# Fitting an antibody Fv to the acidic face of ThiS

The site on the bacterial sulfur carrier protein ThiS poses a problem of mixed chemistry. Carboxylates crowd around an arginine, beside hydrophobic side chains and exposed loop backbone, so a binder must accommodate both charges while covering nonpolar surface. Every structure and binding outcome here is computed, with nothing measured.

Target: MISLEVNGKAVQLEGPTPLLAYIEQLGVNPRTVAVEHNGEILERTAYASITLRDGDRVEIVRMVGGGGFL

Starting Fv: VH: QVQLQQSGPGLVKPSQTLSLTCGISGDSVSSTSNSWNWLRQSPSRGLEWLGRTRYFRKWRNDYAVSMKSRITINPDTSRNQFSLQLNSVTPEDTAVYYCARLFRDRELFFSYYFDVWGRGTLVTVSS VL: QSVLTQPPSASGTPGQRVTISCSGSSSDSGDYIVNWYQQVPGKPPKLLIYYNDERASGVSDRFSGSKSGTSASLAISGLQSEDEADYYCEALDISLKSFVFGGGTKLTVL

Predicted structure:
Amino acid sequence: MISLEVNGKAVQLEGPTPLLAYIEQLGVNPRTVAVEHNGEILERTAYASITLRDGDRVEIVRMVGGGGFL
Amino acid sequence: QVQLQQSGPGLVKPSQTLSLTCGISGDSVSSTSNSWNWLRQSPSRGLEWLGRTRYFRKWRNDYAVSMKSRITINPDTSRNQFSLQLNSVTPEDTAVYYCARLFRDRELFFSYYFDVWGRGTLVTVSS
Amino acid sequence: QSVLTQPPSASGTPGQRVTISCSGSSSDSGDYIVNWYQQVPGKPPKLLIYYNDERASGVSDRFSGSKSGTSASLAISGLQSEDEADYYCEALDISLKSFVFGGGTKLTVL
């Protein structure tokens, strides 16, 4: 079990989880989101290299209209 | 209520190291949300971000690409301050230097803005 | 790498509305979130607008921000002599993990 913060809320996962797999579990297209992982705003090309681990802080938001980076 | 107090010499000789310090009151340099930044301003280049230090699980730094080879920004948690060191200065480094807090807005994701600034330090690089 | 372009100067007479533009030049895929700062001569910059159109605490509702695509705008209505200052737009460049400022606009109140 690992504990992390996602969008300001406590989340428990069974173990280290690839970021793309987690986004898939949310039912969201990775190309439509922006991600901050442990204080780093990620380029989309970096999503595949990130594994969510114990104690991580993650913010994942959909970028819909208005000032998005998509 | 958050205030930044800058200190450091205003005259530096070419090839030497520019050193400045920024003290923080009303917040912590080890805040896990906000980051601690140095900027500068000159008539020829306008307002430039130089770099920052920030804490989340470990200390992290981000530096402007143009400055990466010469710049170091360090926190000092015991004094609640952070420093700038810029090596190998030339007259082109003459500017007003600012420290600033980059606030991470928790209500608007991906919203970061410089909400608190030091009053500025003119640093002249001259022989 | 991103560049934010502003007109070097703007002017208006008291009571008028003026706008100051800020354009991204090397945007590859989209919009930037834009912040605006006011700088009175001899003082550090002061936050006016964040997140494209949100006013900072204590900022008059005469100031407003807007954004469409890679172009952002700061509008000042009911222009007053105290609005005479330099204005900067700013955005985060995600790929360089750096903060980019426009060249600044000197506003003169005639």

Numbering is sequential along each chain. HC and LC mark the binder's heavy and light chains, and unprefixed residues belong to ThiS. Each variant is built on and compared with the working design, the best so far, which changes only where stated.

## 1. HC 54 and 104

HC p.Arg54Gln/p.Arg104His may render the binder less potent, by prediction. HC Arg54 pairs with Glu40 and hydrogen-bonds to the Gly39 backbone, while HC Arg104 in CDR-H3 bridges Glu36 and Glu59. The variant has no reliable pose. Shorter, largely neutral replacements plausibly serve this acidic surface poorly, though their effects cannot be separated.

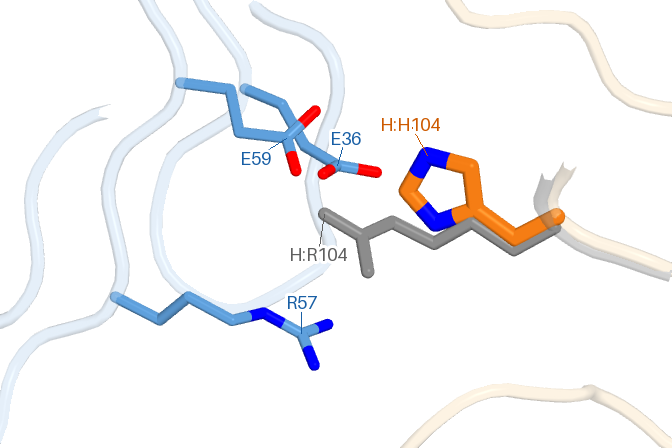
Overlay of HC p.Arg104His near target Glu36, Arg57 and Glu59, with the old side chain gray, the new one orange and target residues blue. The close-ups each come from a single predicted structure, whose polar contacts are dashed; only those that persist from model to model count as bonds in the text.

## 2. HC 33 and 110, LC 32

Basically, HC p.Ser33Ala/p.Phe110Glu with LC p.Tyr32Phe pushes predicted binding sharply downward. HC Ser33 and LC Tyr32 only graze the target, whereas HC Phe110 rests on Ala34, Val35, Glu36 and Val61. No credible pose emerges. The likeliest cause is a carboxylate placed against nonpolar and acidic neighbours.

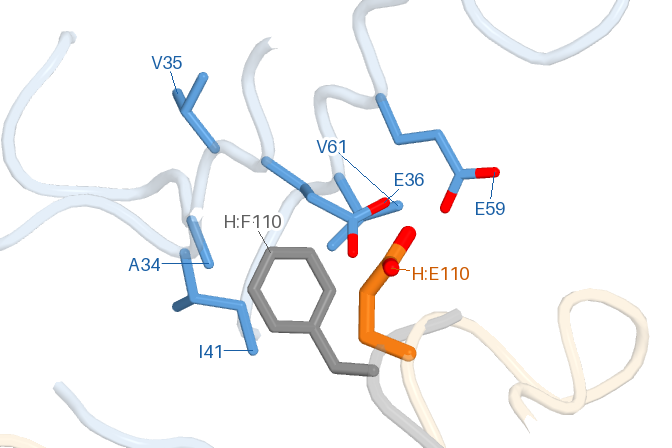
Overlay of HC p.Phe110Glu near target Ala34, Val35, Glu36 and Val61.

## 3. HC 108 and 109

Incorporating HC p.Leu108Lys/p.Phe109His is expected to boost affinity, and this becomes the working design. In CDR-H3, HC Phe109's packing on Val61 disappears, and neither new side chain holds a steady target contact. The contacts do not explain the gain.

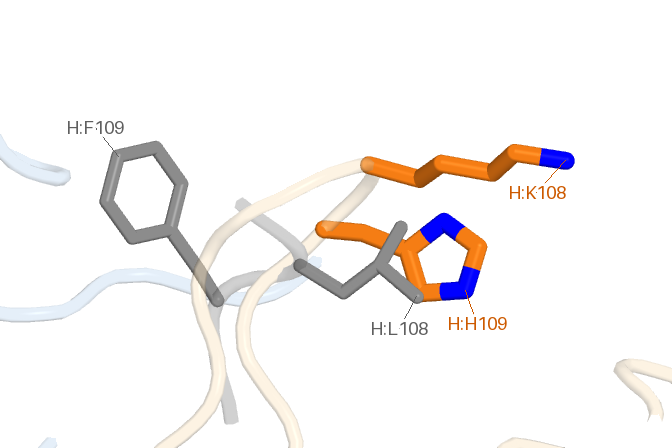
Overlay of HC p.Leu108Lys/p.Phe109His, with no target residue close enough to draw.

## 4. HC 33 and 110

HC p.Ser33Tyr/p.Phe110Glu may render the binder far less potent in the model. HC Ser33 skims target Arg57, and HC Phe110 now lies on Glu59 and Val61. Again the pose is unresolved. Glutamate at HC 110 is common to this variant and variant 2, strengthening the suspicion that acid is unwelcome there.

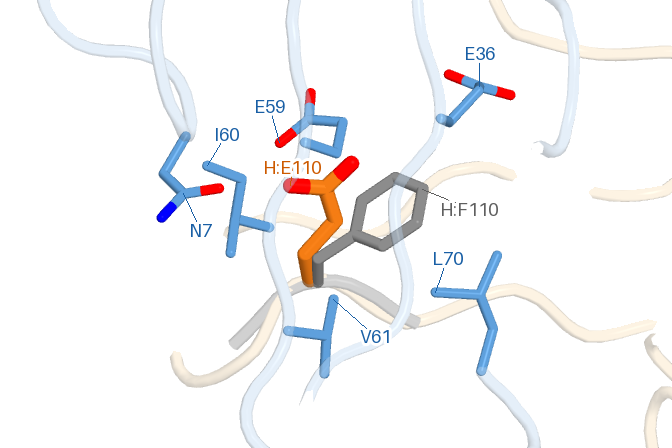
Overlay of HC p.Phe110Glu near target Glu36, Glu59 and Val61.

## 5. HC 33, LC 33

Basically, HC p.Ser33Trp with LC p.Ile33Phe pushes computed binding downward. The CDR-H1 tryptophan reaches Glu5, Gly8 and target Arg57, while LC 33 trades Met63 for Val61. The pose shifts, and HC Arg104 stops packing against target Arg57. The added bulk may displace a better arrangement.

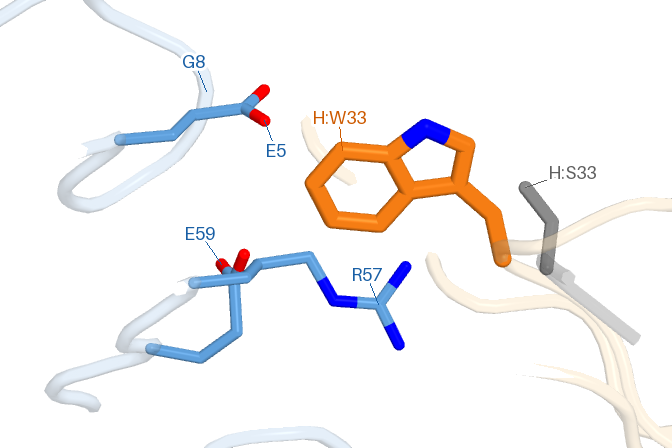
HC p.Ser33Trp beside target Glu5, Gly8, Arg57 and Glu59.

## 6. HC 104, LC 92

Incorporating HC p.Arg104Gln with LC p.Leu92Ile is predicted to reduce affinity greatly. Glutamine forfeits the salt bridges to Glu36 and Glu59, merely brushing Glu36 and target Arg57 in a shifted pose. LC 92 also loosens its hold on Ile41. Lost charge pairing is probably the larger cost.

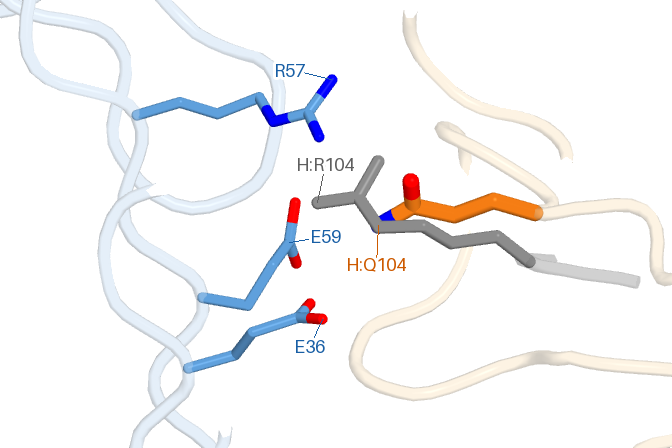
HC p.Arg104Gln beside target Glu36, Arg57 and Glu59.

## 7. HC 57, LC 95 and 97

HC p.Arg57Asn with LC p.Ser95Lys/p.Lys97Trp may leave predicted potency about equal, and is not kept. Asparagine in CDR-H2 gives up the Asp56 salt bridge and the Gly55 backbone hydrogen bond. In CDR-L3, LC Lys95 settles against Glu43, and LC Trp97 covers Glu40 as well as Ile41. The pose shifts, so new contacts may offset the losses.

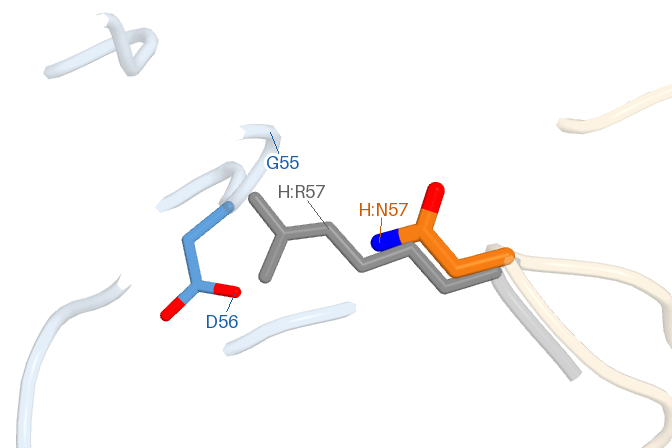
Overlay of HC p.Arg57Asn near target Gly55 and Asp56.

## 8. HC 57 and 104

Basically, HC p.Arg57Lys/p.Arg104Leu pushes modelled binding downward. Lysine preserves the interactions with Gly55 and Asp56. Leucine still lies against Glu59 but cannot form salt bridges with it or Glu36, which points to HC 104 as the likelier source of the decline.

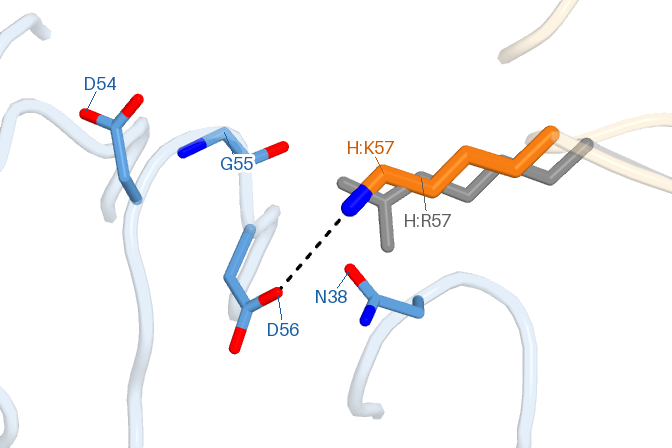
HC p.Arg57Lys beside target Asn38, Asp54, Gly55 and Asp56.

## 9. LC 95 and 97

Incorporating LC p.Ser95Thr/p.Lys97Arg is expected to reduce affinity. Threonine, like serine, scarcely reaches Glu43. Arginine replaces packing on Ile41 with a hydrogen bond to its backbone and a salt bridge to Glu40. These apparently favorable contacts leave the decline unexplained.

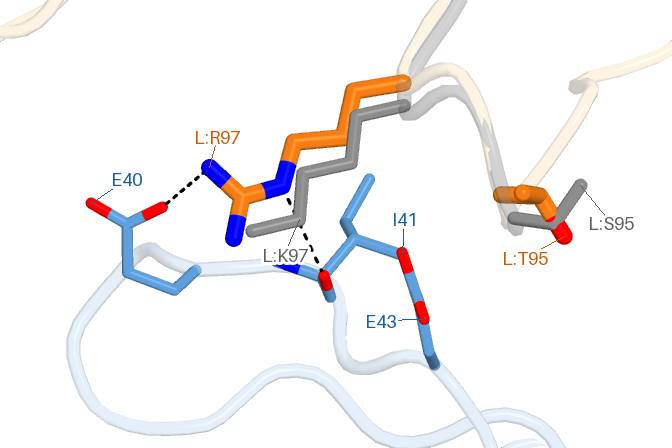
LC p.Ser95Thr/p.Lys97Arg beside target Glu40, Ile41 and Glu43.

## 10. HC 57 and 112

HC p.Arg57Tyr/p.Tyr112Pro may render the binder much less potent, as computed. The swaps remove the charge facing Asp56 and the tyrosine that hydrogen-bonds to Glu36, and no dependable pose remains. Since variant 7 tolerates a neutral HC 57, proline is the stronger suspect, perhaps also distorting CDR-H3.

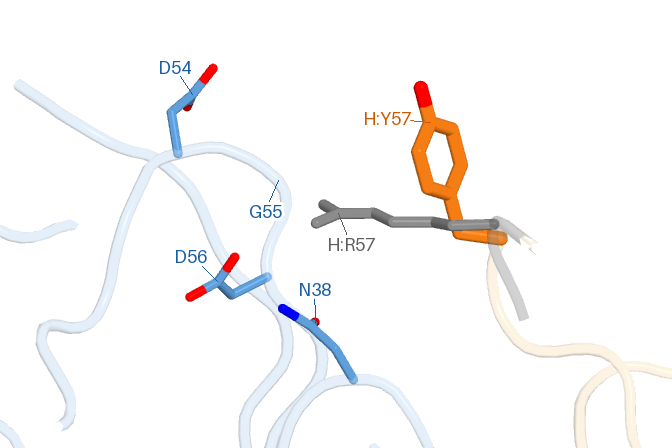
Overlay of HC p.Arg57Tyr near target Asp54, Gly55 and Asp56.

## 11. HC 54 and 57

Basically, HC p.Arg54Lys/p.Arg57Glu pushes predicted binding steeply downward. The original arginines pair with Glu40 and Asp56, and the variant cannot be placed with confidence. Lysine retains the charge at HC 54, but glutamate at HC 57 would face Asp56, making repulsion a reasonable explanation.

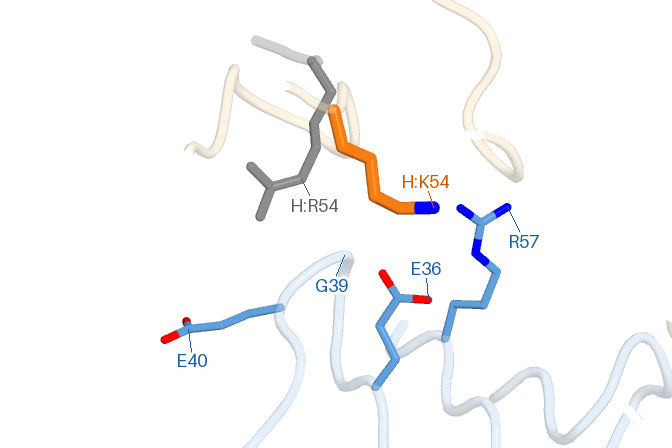
HC p.Arg54Lys beside target Glu36, Gly39, Glu40 and Arg57.

## 12. HC 104 and 106

Incorporating HC p.Arg104Asp/p.Arg106Phe is predicted to reduce affinity severely. HC Arg106 bridges Glu5 and Glu59, complementing HC Arg104 on Glu36 and Glu59. The variant's pose is uncertain, plausibly because it removes these cations and introduces an acid into the carboxylate cluster.

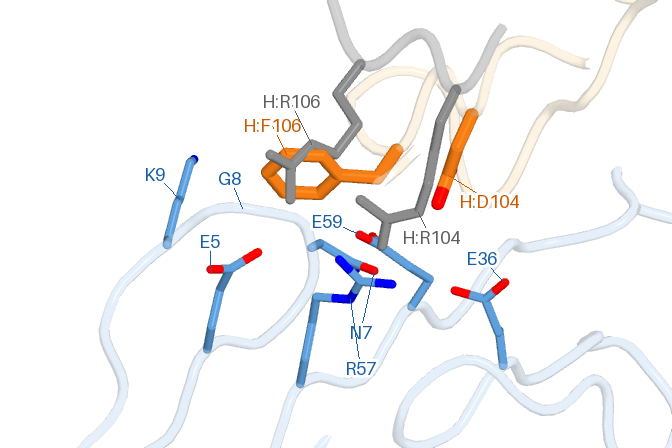
Overlay of HC p.Arg104Asp/p.Arg106Phe near target Glu5, Glu36, Arg57 and Glu59.

## 13. HC 108, LC 33

HC p.Lys108Leu with LC p.Ile33Leu may render the binder less potent in the model. LC 33, in CDR-L1, moves from Met63 to Phe69, while HC 108 has no lasting contact either way. Lysine might help through overall charge, but the accompanying swap prevents a firm attribution.

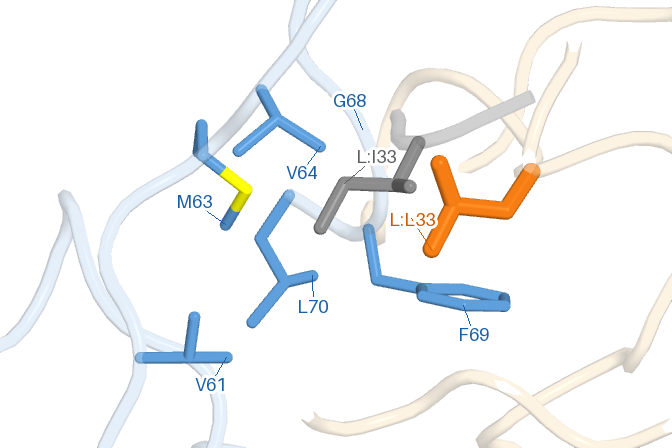
LC p.Ile33Leu beside target Val61, Met63 and Phe69.

## 14. HC 54, 58 and 107

Basically, HC p.Arg54Trp/p.Lys58Glu/p.Glu107Gly pushes predicted binding upward, and this becomes the working design. Tryptophan lies against Glu40, giving up the salt bridge and the Gly39 hydrogen bond. HC 58 and 107 make no steady contact before or after. In the shifted pose, HC Arg106 hydrogen-bonds to the Asn7 backbone and HC Tyr112 reaches Ile41. Glycine may let CDR-H3 settle better, but no swap is isolated.

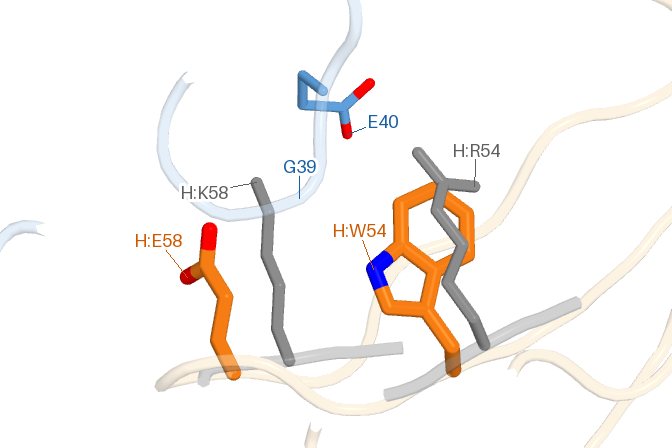
HC p.Arg54Trp/p.Lys58Glu with target Gly39 and Glu40.

## 15. HC 106, LC 99

Incorporating HC p.Arg106Phe with LC p.Phe99Trp is expected to reduce affinity substantially. The ring at HC 106 touches Gly8 and Glu59 but loses the Glu59 salt bridge and the Asn7 hydrogen bond. LC Trp99 newly contacts Ile41, and the pose moves. Together with variant 12, this suggests that packing cannot replace arginine's polar interactions at HC 106.

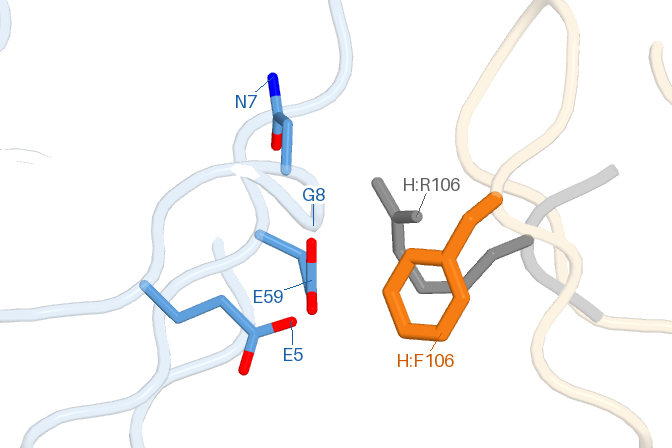
HC p.Arg106Phe beside target Glu5, Asn7, Gly8 and Glu59.

## 16. LC 31 and 94

LC p.Asp31Ser/p.Ile94Tyr may render the binder more potent, by prediction, and is carried forward. LC 31 releases Gly66. LC 94 leaves Glu43, Phe69 and a backbone hydrogen bond with Leu70, keeps Ile41, and spreads over Ala34, Val61 and Met63. As the pose shifts, HC Arg104 exchanges Glu36 for Glu5. Aromatic coverage of the hydrophobic patch probably helps, though removing an acid may also contribute.

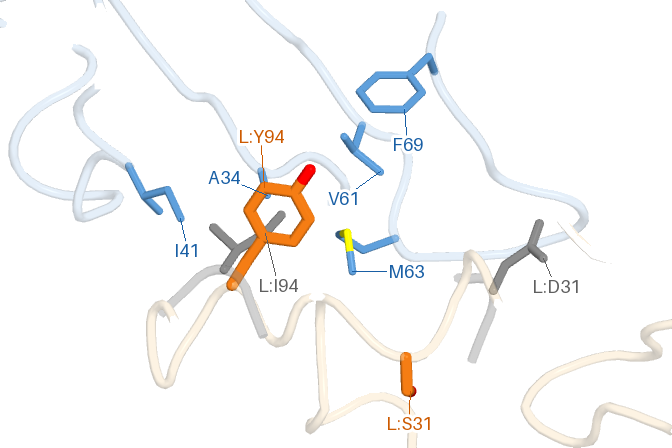
Overlay of LC p.Asp31Ser/p.Ile94Tyr with target Ala34, Ile41, Val61, Met63 and Phe69.

## 17. HC 104, LC 51 and 94

Basically, HC p.Arg104Asp with LC p.Tyr51Thr/p.Tyr94Val pushes computed binding far downward. Aspartate would confront Glu5 and Glu59, valine would cover less of the hydrophobic patch, and LC Tyr51 has only glancing contact with Gly68 and Phe69 to lose. No trustworthy pose is available to distinguish these effects.

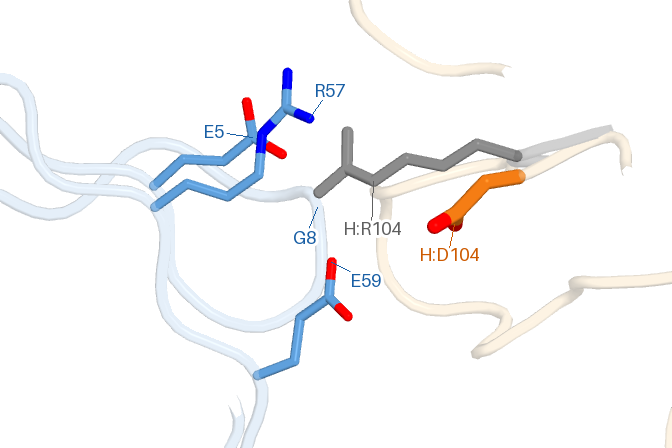
Overlay of HC p.Arg104Asp near target Glu5, Gly8, Arg57 and Glu59.

## The resulting design

Variant 16 is the best overall, with a confidently modelled interface and predicted binding far better than at the start. It carries HC p.Arg54Trp/p.Lys58Glu/p.Glu107Gly/p.Leu108Lys/p.Phe109His and LC p.Asp31Ser/p.Ile94Tyr.

Final Fv: VH: QVQLQQSGPGLVKPSQTLSLTCGISGDSVSSTSNSWNWLRQSPSRGLEWLGRTWYFREWRNDYAVSMKSRITINPDTSRNQFSLQLNSVTPEDTAVYYCARLFRDRGKHFSYYFDVWGRGTLVTVSS VL: QSVLTQPPSASGTPGQRVTISCSGSSSDSGSYIVNWYQQVPGKPPKLLIYYNDERASGVSDRFSGSKSGTSASLAISGLQSEDEADYYCEALDYSLKSFVFGGGTKLTVL

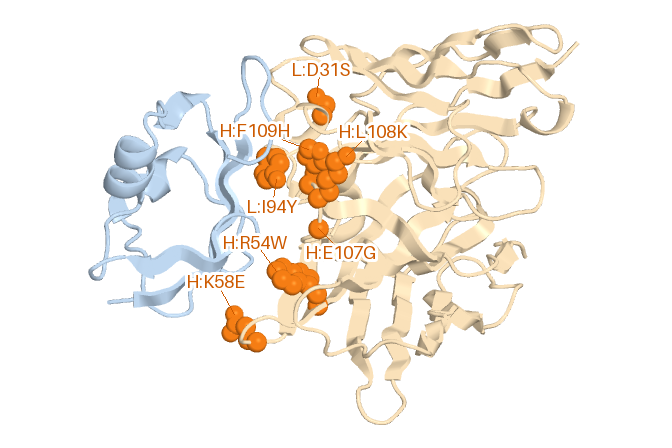
The final complex, with ThiS pale blue, the Fv pale orange and side chains differing from the start as orange spheres.

## What ThiS asks of a binder

The predictions favor arginines at HC 104 and 106, facing the acidic cluster around Glu5 and Glu59. Every variant replacing either fares worse, although always alongside other swaps. They also favor aromatic coverage: LC Tyr94 over Ala34, Ile41, Val61 and Met63, with HC Phe110 and HC Tyr112 against Glu59 and Phe69.

The edge of the interface appears more adaptable. HC Arg57 pairs with Asp56 and LC Lys97 with Glu43, yet neutral replacements are tolerated in combination, and HC 54 accepts tryptophan against the Gly39 loop.

The models argue against acids at HC 57, 104 and 110, and more tentatively against proline at HC 112 and bulk at HC 33. Added contacts alone are a poor guide, because swaps can shift the whole pose and predicted gains can come without any new direct contact.